Q: The target is a DUF4258 domain-containing protein from Thermoproteota, possibly just one domain of it, and the binder is a 70-residue minibinder.

Target: MSVEKCISKPGAVTVSLVEGYIQVNNNTPCHLHVKALEVEHTITTLVYEPGSIEPTKSAKRHIRERINVDAVIPPGDRLRIYFGPHENVDRVVVIVGDEYGREYRIVTPIVRFEEEEKGKE

Starting design: NKEIDIFKKVIFDRYMKLIFKGFKENDEDLVLYILEQFKKDFKRFGDKALEEAFNKAAEAYKILRKKKRQ

Computed backbone of the complex, before any changes:
């Protein structure tokens, strides 16, 4: 079965944020070669004056990172990538490859609840 | 359901790319932010290899900062 066919159904690959991890679930009957994740997130830095609790300056940086993973996820398994305790992840695109070097971009909704505790049961 | 956890390699690669991005864009606040997150992570996980990687990254930053301030 081709990779394109494996990932064609809704919910084939899902993404959740769990305790600082990005989790990529392979809900297909296929082995999926995840080449990379493209993660869009925002970092805010603040500058405080000495002895003050109010910042004098702030700046937001919208950052798109390509995280090279190069891992095969067996059917029914998941990939966990530690990203950090920051909850400003806006988008995750899963990049899946085939044996011919073609890349397939999978955009899926991110689950943000504390589902990791329930999903481990 | 099995889990594949490659966090050590990914953490180092990510942080180094962001530090480089910060230097390339002359964004010292970003570099310092990422170094602090890297430090928190090696302390959280207690990993000696990750600590050594952080020490190398921090040393590289100090060298680059000196050149930039000249």

How does this design sit?

A: Two of its helices lie against the target's strands. On the first, Glu3 and Arg14 form salt bridges with target Arg80 and Glu65, Val10 rests on target Ile67 and Ile81, and Phe7 meets target Tyr82. On the second, Tyr33 covers target Ile43 and Thr45, while Asp41, Arg44 and Phe45 gather around Tyr82. All structures and outcomes here come from computation, not from experiment.

Q: With that as the baseline, what does Phe7Leu + Tyr15Asp do to the binder?

A: Predicted affinity is far lower, and the variant has no reliable pose. Phe7 lay against target Tyr82, which Tyr15 only grazed. Losing aromatic bulk or introducing a charge could be responsible, but the two cannot be separated.

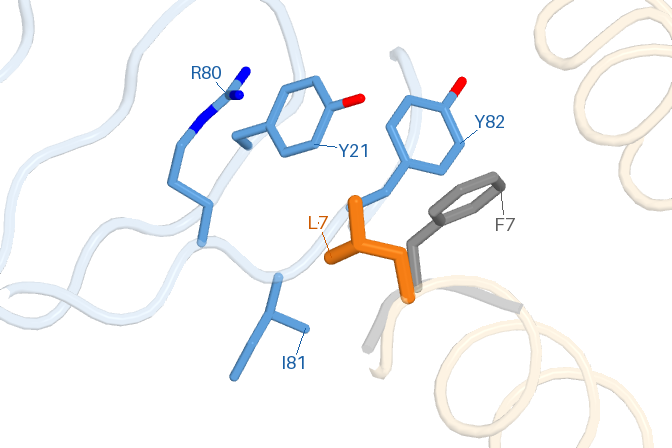
Phe7Leu near target Tyr21, Arg80, Ile81 and Tyr82, with the old side chain in gray, the new one in orange and target residues in blue. Throughout, dashed lines are the polar contacts of just the one model drawn; the description keeps to bonds found in a majority of the models.

Q: What about Glu3Leu + Arg14Gln?

A: This is predicted to be strongly deleterious, leaving the binder's placement uncertain. Neither new side chain is charged, so the salt bridges to target Arg80 and Glu65 cannot form. Arg14 also lay along target Ile67 and Phe83 and hydrogen-bonded to the latter's backbone, a reach glutamine probably lacks.

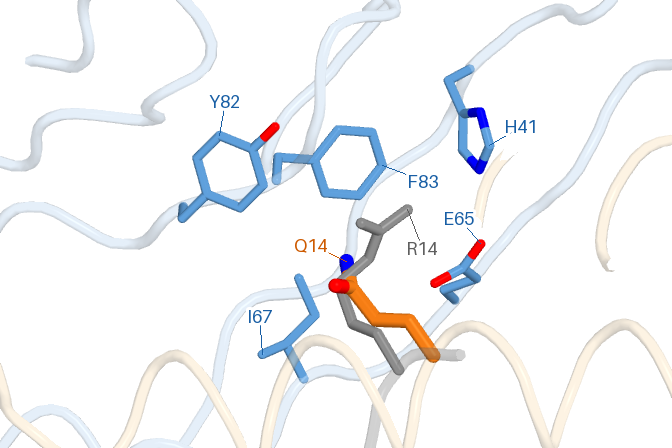
Arg14Gln beside target Glu65, Ile67 and Phe83.

Q: And Glu3Trp + Tyr33Ser?

A: The pair is predicted to diminish binding sharply, again without a trustworthy pose. Tryptophan cannot replace Glu3's charge pairing with target Arg80, and serine is probably too small to cover target Ile43 and Thr45. Either loss might suffice.

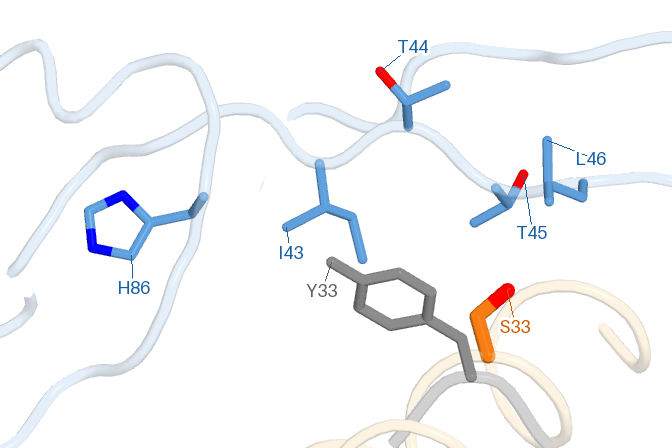
Tyr33Ser with target Ile43, Thr44 and Thr45.

Q: How does Phe7Asn + Lys9Arg fare?

A: Predicted affinity is higher, and this becomes the baseline. Asn7 keeps contact with target Tyr82, adds Ile81, and hydrogen-bonds to the backbone of Arg80 and Tyr82. Where Lys9 had no lasting contact, Arg9 bonds to the backbone of target Asn68 and Val69. Glu3 also gains a bond to Arg80's backbone. Exposed strand edges offer unpaired polar groups, which both new side chains plausibly satisfy.

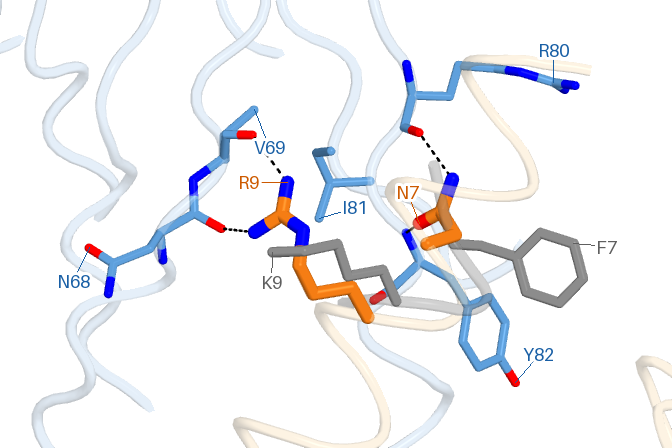
Phe7Asn + Lys9Arg with target Asn68, Val69, Arg80, Ile81 and Tyr82.

Q: What comes of Tyr33Phe + Ile34His?

A: It is predicted to boost binding, and both changes carry forward. Phe33 keeps target Ile43 and Thr45 and adds Thr44, while residue 34 only skims Ile43 before and after. A ring without a hydroxyl may suit this patch, though contacts shift elsewhere too: binder Lys17 gains a bond to target Arg66's backbone, and Arg9 loses its bond to Asn68.

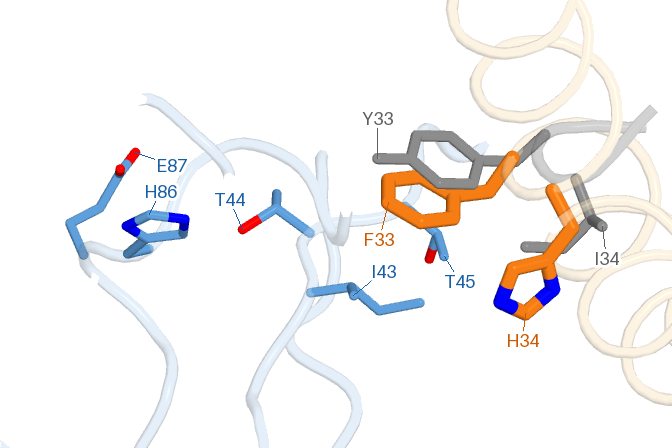
Tyr33Phe + Ile34His near target Ile43, Thr44 and Thr45.

Q: Where does Glu3Asp + Asp29Phe lead?

A: To lower predicted affinity, so the baseline stays. Phe29 settles against target Val47 and Tyr48, which is more than Asp29 managed. But Asp3 hardly reaches target Arg80, losing Glu3's close contact and backbone bond. The shorter side chain may cost more than the new ring earns.

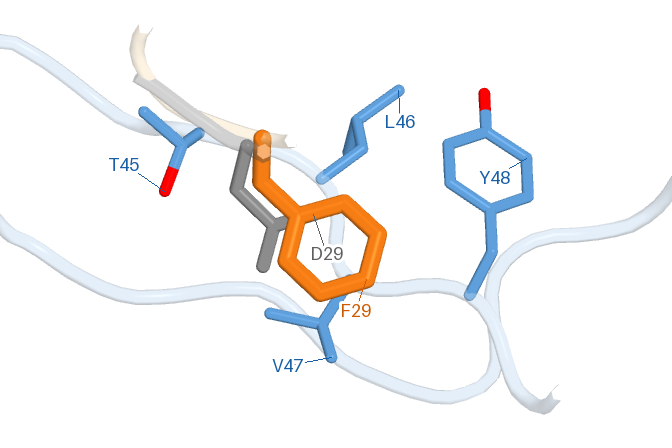
Asp29Phe beside target Thr45, Leu46, Val47 and Tyr48.

Q: What of Phe12Leu + Asp13Glu?

A: These are predicted to be neutral and are not kept. Residue 12 stays clear of the target in both forms, and the longer Glu13 merely brushes target Asn68.

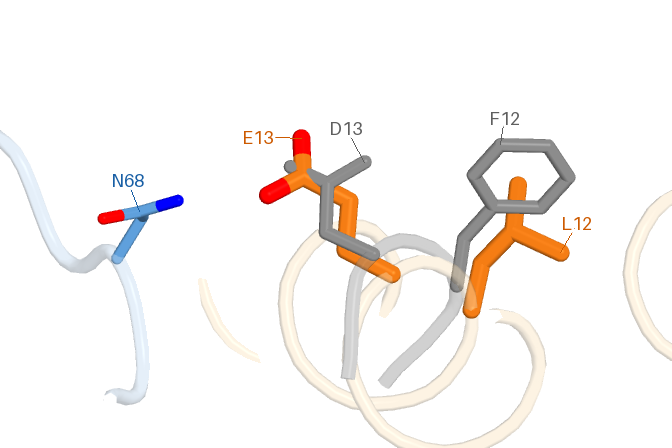
Phe12Leu + Asp13Glu with target Asn68.

Q: Does Ile6Leu + Leu32Lys alter anything?

A: Predicted affinity is about the same, so the baseline holds. Residue 6 trades target Ala71 for Val69 and Ile81, and Lys32 lies closer against target Tyr48 than leucine did. Binder Glu3 loses its backbone bond to Arg80, so gains and losses may cancel.

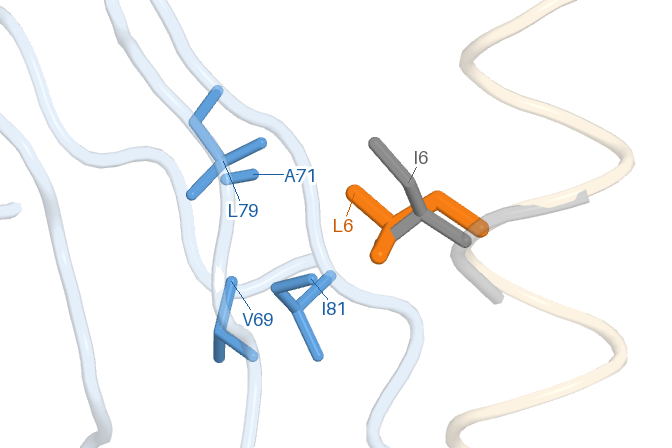
Ile6Leu among target Val69, Ala71, Leu79 and Ile81.

Q: How about Asn7Trp + Arg14Leu?

A: A steep drop in affinity is predicted, with no dependable pose. Neither side chain can recreate the old hydrogen bonds, from Asn7 to the backbone of target Arg80 and Tyr82 and from Arg14 to that of Phe83. The salt bridge to target Glu65 is forfeited too. Hydrophobic bulk seems a poor substitute for these polar anchors.

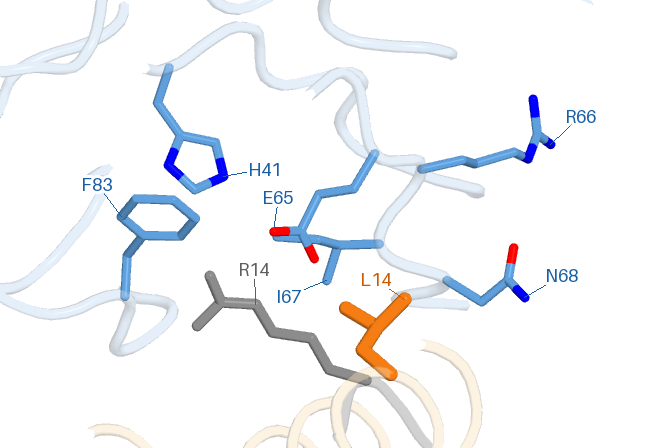
Arg14Leu, laid onto the earlier design's pose, near target Glu65, Ile67 and Phe83.

Q: What happens with Leu18Val + Asp27Asn?

A: The predicted effect is neutral, and neither is adopted. Val18 still touches target Glu65. In the binder's loop, Asn27 replaces a salt bridge to target Arg61 with a hydrogen bond, while binder Asp29 takes up a salt bridge to that arginine, perhaps compensating.

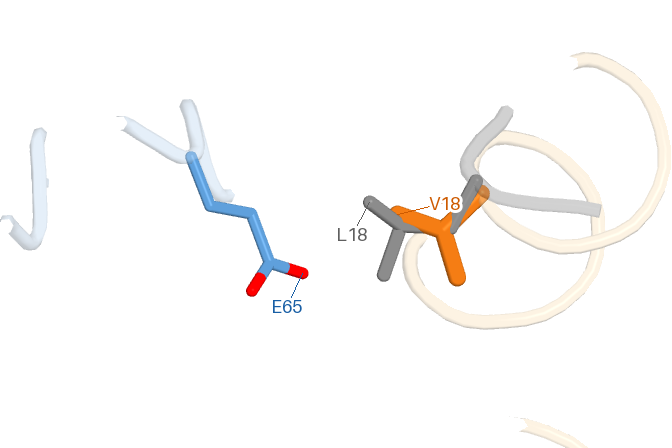
Leu18Val next to target Glu65.

Q: And with Leu32Phe + Asp41Gln?

A: Predicted binding is essentially unchanged, as is the baseline. Gln41 stays against target Tyr82 and adds a bond to Phe83's backbone, while Phe32 loses leucine's faint contact with target Tyr48. An extra hydrogen bond does not guarantee a gain.

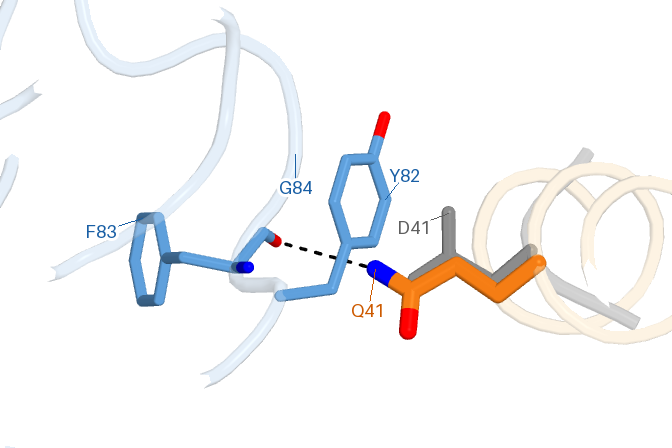
Asp41Gln by target Tyr82, Phe83 and Gly84.

Q: What is the result of Asn7Met + Phe45His?

A: It is predicted to diminish binding greatly. Met7 contacts target Tyr21 and Tyr82, but its side chain cannot make Asn7's backbone bonds. His45 only grazes Tyr82, where Phe45 sat firmly, and binder Glu3, Ile6 and Phe33 also lose contacts. Both changes plausibly loosen the hold around Tyr82.

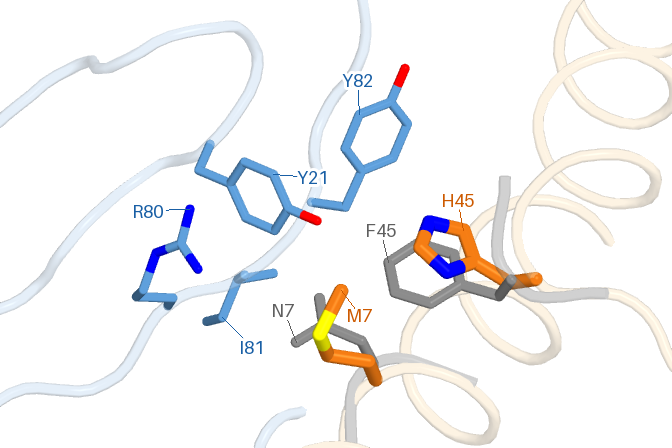
Asn7Met + Phe45His around target Tyr21, Arg80, Ile81 and Tyr82.

Q: How does Lys17Ser + Phe45Leu compare?

A: Predicted affinity falls below the baseline's. Ser17 gives up the bond to target Arg66's backbone, and Leu45 no longer holds target Tyr82. Both smaller side chains appear to fall short of their partners.

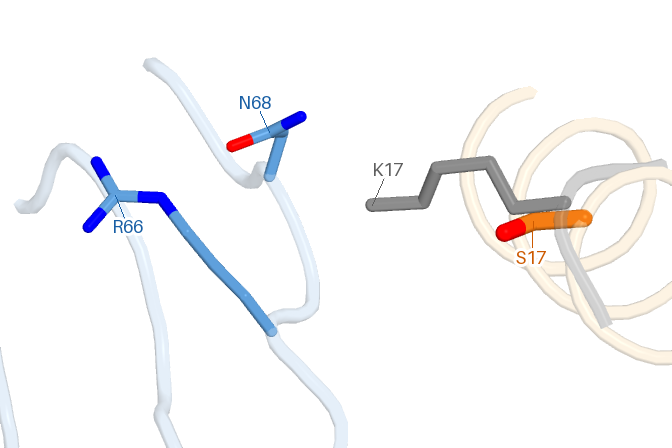
Lys17Ser near target Arg66 and Asn68.

Q: What does Ile6Leu + Ile19Leu do?

A: This is predicted to be beneficial and becomes the baseline. Ile6 met only target Ala71, whereas Leu6 also nestles against Leu79 and Ile81, although Glu3's backbone bond is lost. Residue 19 stays off the target. Fuller hydrophobic contact is a plausible reason, but Ile6Leu was neutral alongside Leu32Lys, so its partner change seems to matter.

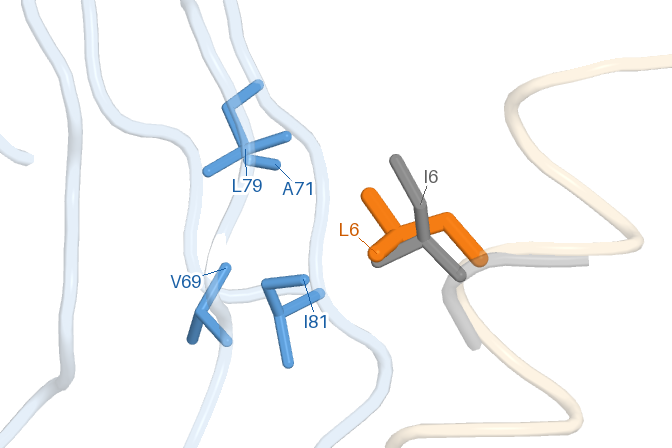
Ile6Leu with target Val69, Ala71, Leu79 and Ile81.

Q: What about Phe23Leu + Ala57Gly?

A: The pair is predicted to be deleterious. Neither position has steady contact with the target, so the contacts do not explain it. Glycine in the third helix, or a smaller residue 23, might unsettle the binder's own fold.

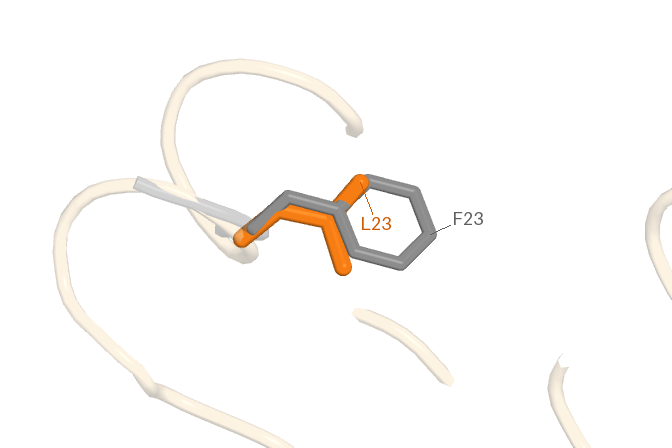
Phe23Leu, with no target residue near enough to draw.

Q: And Leu32Ile + Glu36Lys?

A: Predicted affinity holds level, and the baseline is retained. Ile32 eases away from target Tyr48, and Lys36 just skims target Leu46. This edge of the interface seems tolerant.

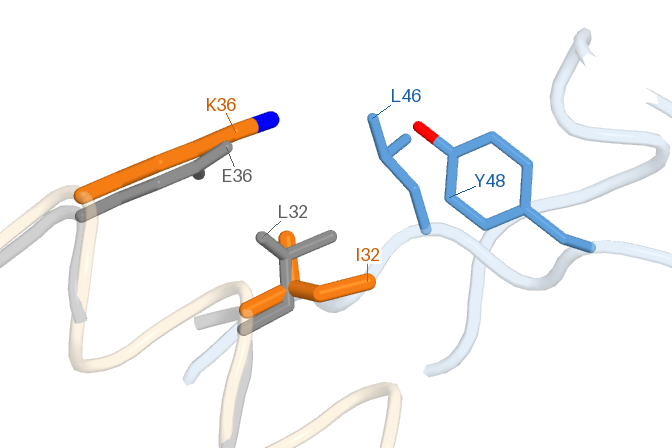
Leu32Ile + Glu36Lys near target Leu46 and Tyr48.

Q: How does Phe33Lys + Arg65Lys turn out?

A: It is predicted to diminish binding. Lys33 keeps target Ile43 and Thr45 and even bonds to Thr44's backbone, while binder residue 65 stays away from the target. The contacts alone do not explain the drop, though a flexible, charged chain may cover this patch less well than a ring.

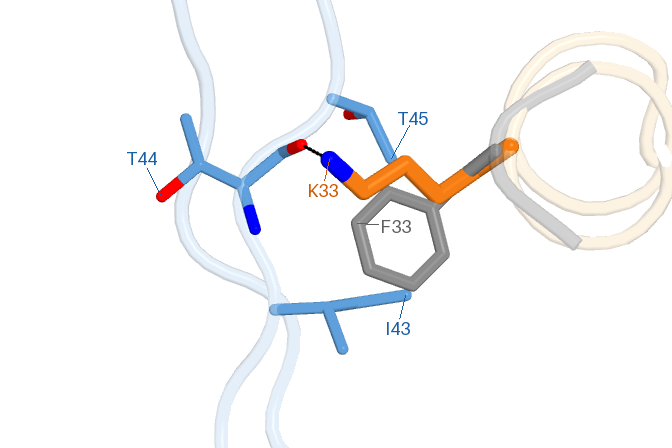
Phe33Lys over target Ile43, Thr44 and Thr45.

Q: What follows from Val10Ile + Asp13Glu?

A: Predicted affinity is lower, so neither is kept. Ile10 adds target Val69 to Ile81, but binder Leu6 loses Ala71 and Ile81, and Arg9 its bond to target Asp70's backbone, which suggests crowding. Glu13 also drops the hydrogen bond Asp13 makes to target Asn68 in this baseline. That bond was absent when Asp13Glu appeared in a neutral variant, so either change could matter here.

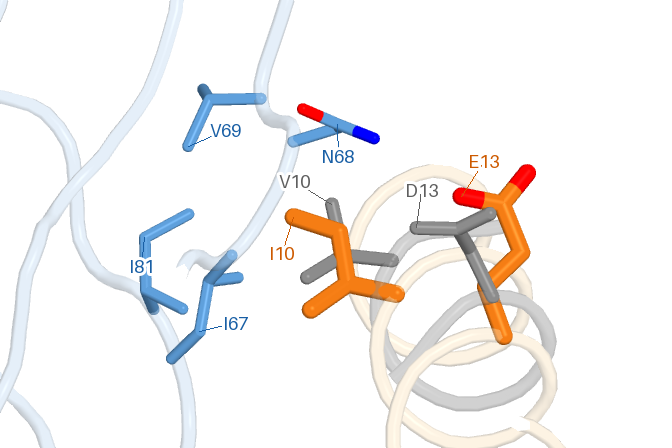
Val10Ile + Asp13Glu with target Ile67, Asn68, Val69 and Ile81.

Q: Which design is best overall?

A: The one carrying Ile6Leu + Phe7Asn + Lys9Arg + Ile19Leu + Tyr33Phe + Ile34His. Its predicted affinity is far higher than the starting design's, and its interface is modelled with confidence.

Final design: NKEIDLNKRVIFDRYMKLLFKGFKENDEDLVLFHLEQFKKDFKRFGDKALEEAFNKAAEAYKILRKKKRQ

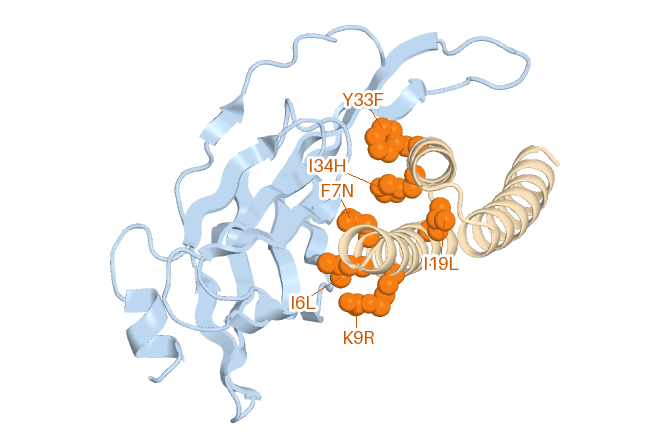
The whole final complex, with the target in pale blue, the binder in pale orange and side chains that differ from the start as orange spheres.

Q: What does this target want from a binder?

A: The predictions favor polar side chains that reach its exposed backbone: Asn7 for target Arg80 and Tyr82, Arg9 for Val69 and Asp70, and Lys17 for Arg66. They favor Arg14, which pairs with target Glu65 and bonds to Phe83's backbone, and the full length of Glu3 opposite target Arg80.

Hydrophobic contacts complete the interface, with Leu6 and a compact Val10 by target Ile81, Phe33 over target Ile43 and Thr45, and Phe45 against target Tyr82. Binder positions 18, 27, 32, 36 and 41 appear more forgiving.

Since changes came in pairs, each preference is an inference. Still, the predictions argue against hydrophobic replacements for Asn7, removing the charge at binder position 3 or 14, giving up the rings at 33 and 45, and assuming that residues away from the interface can be shrunk freely.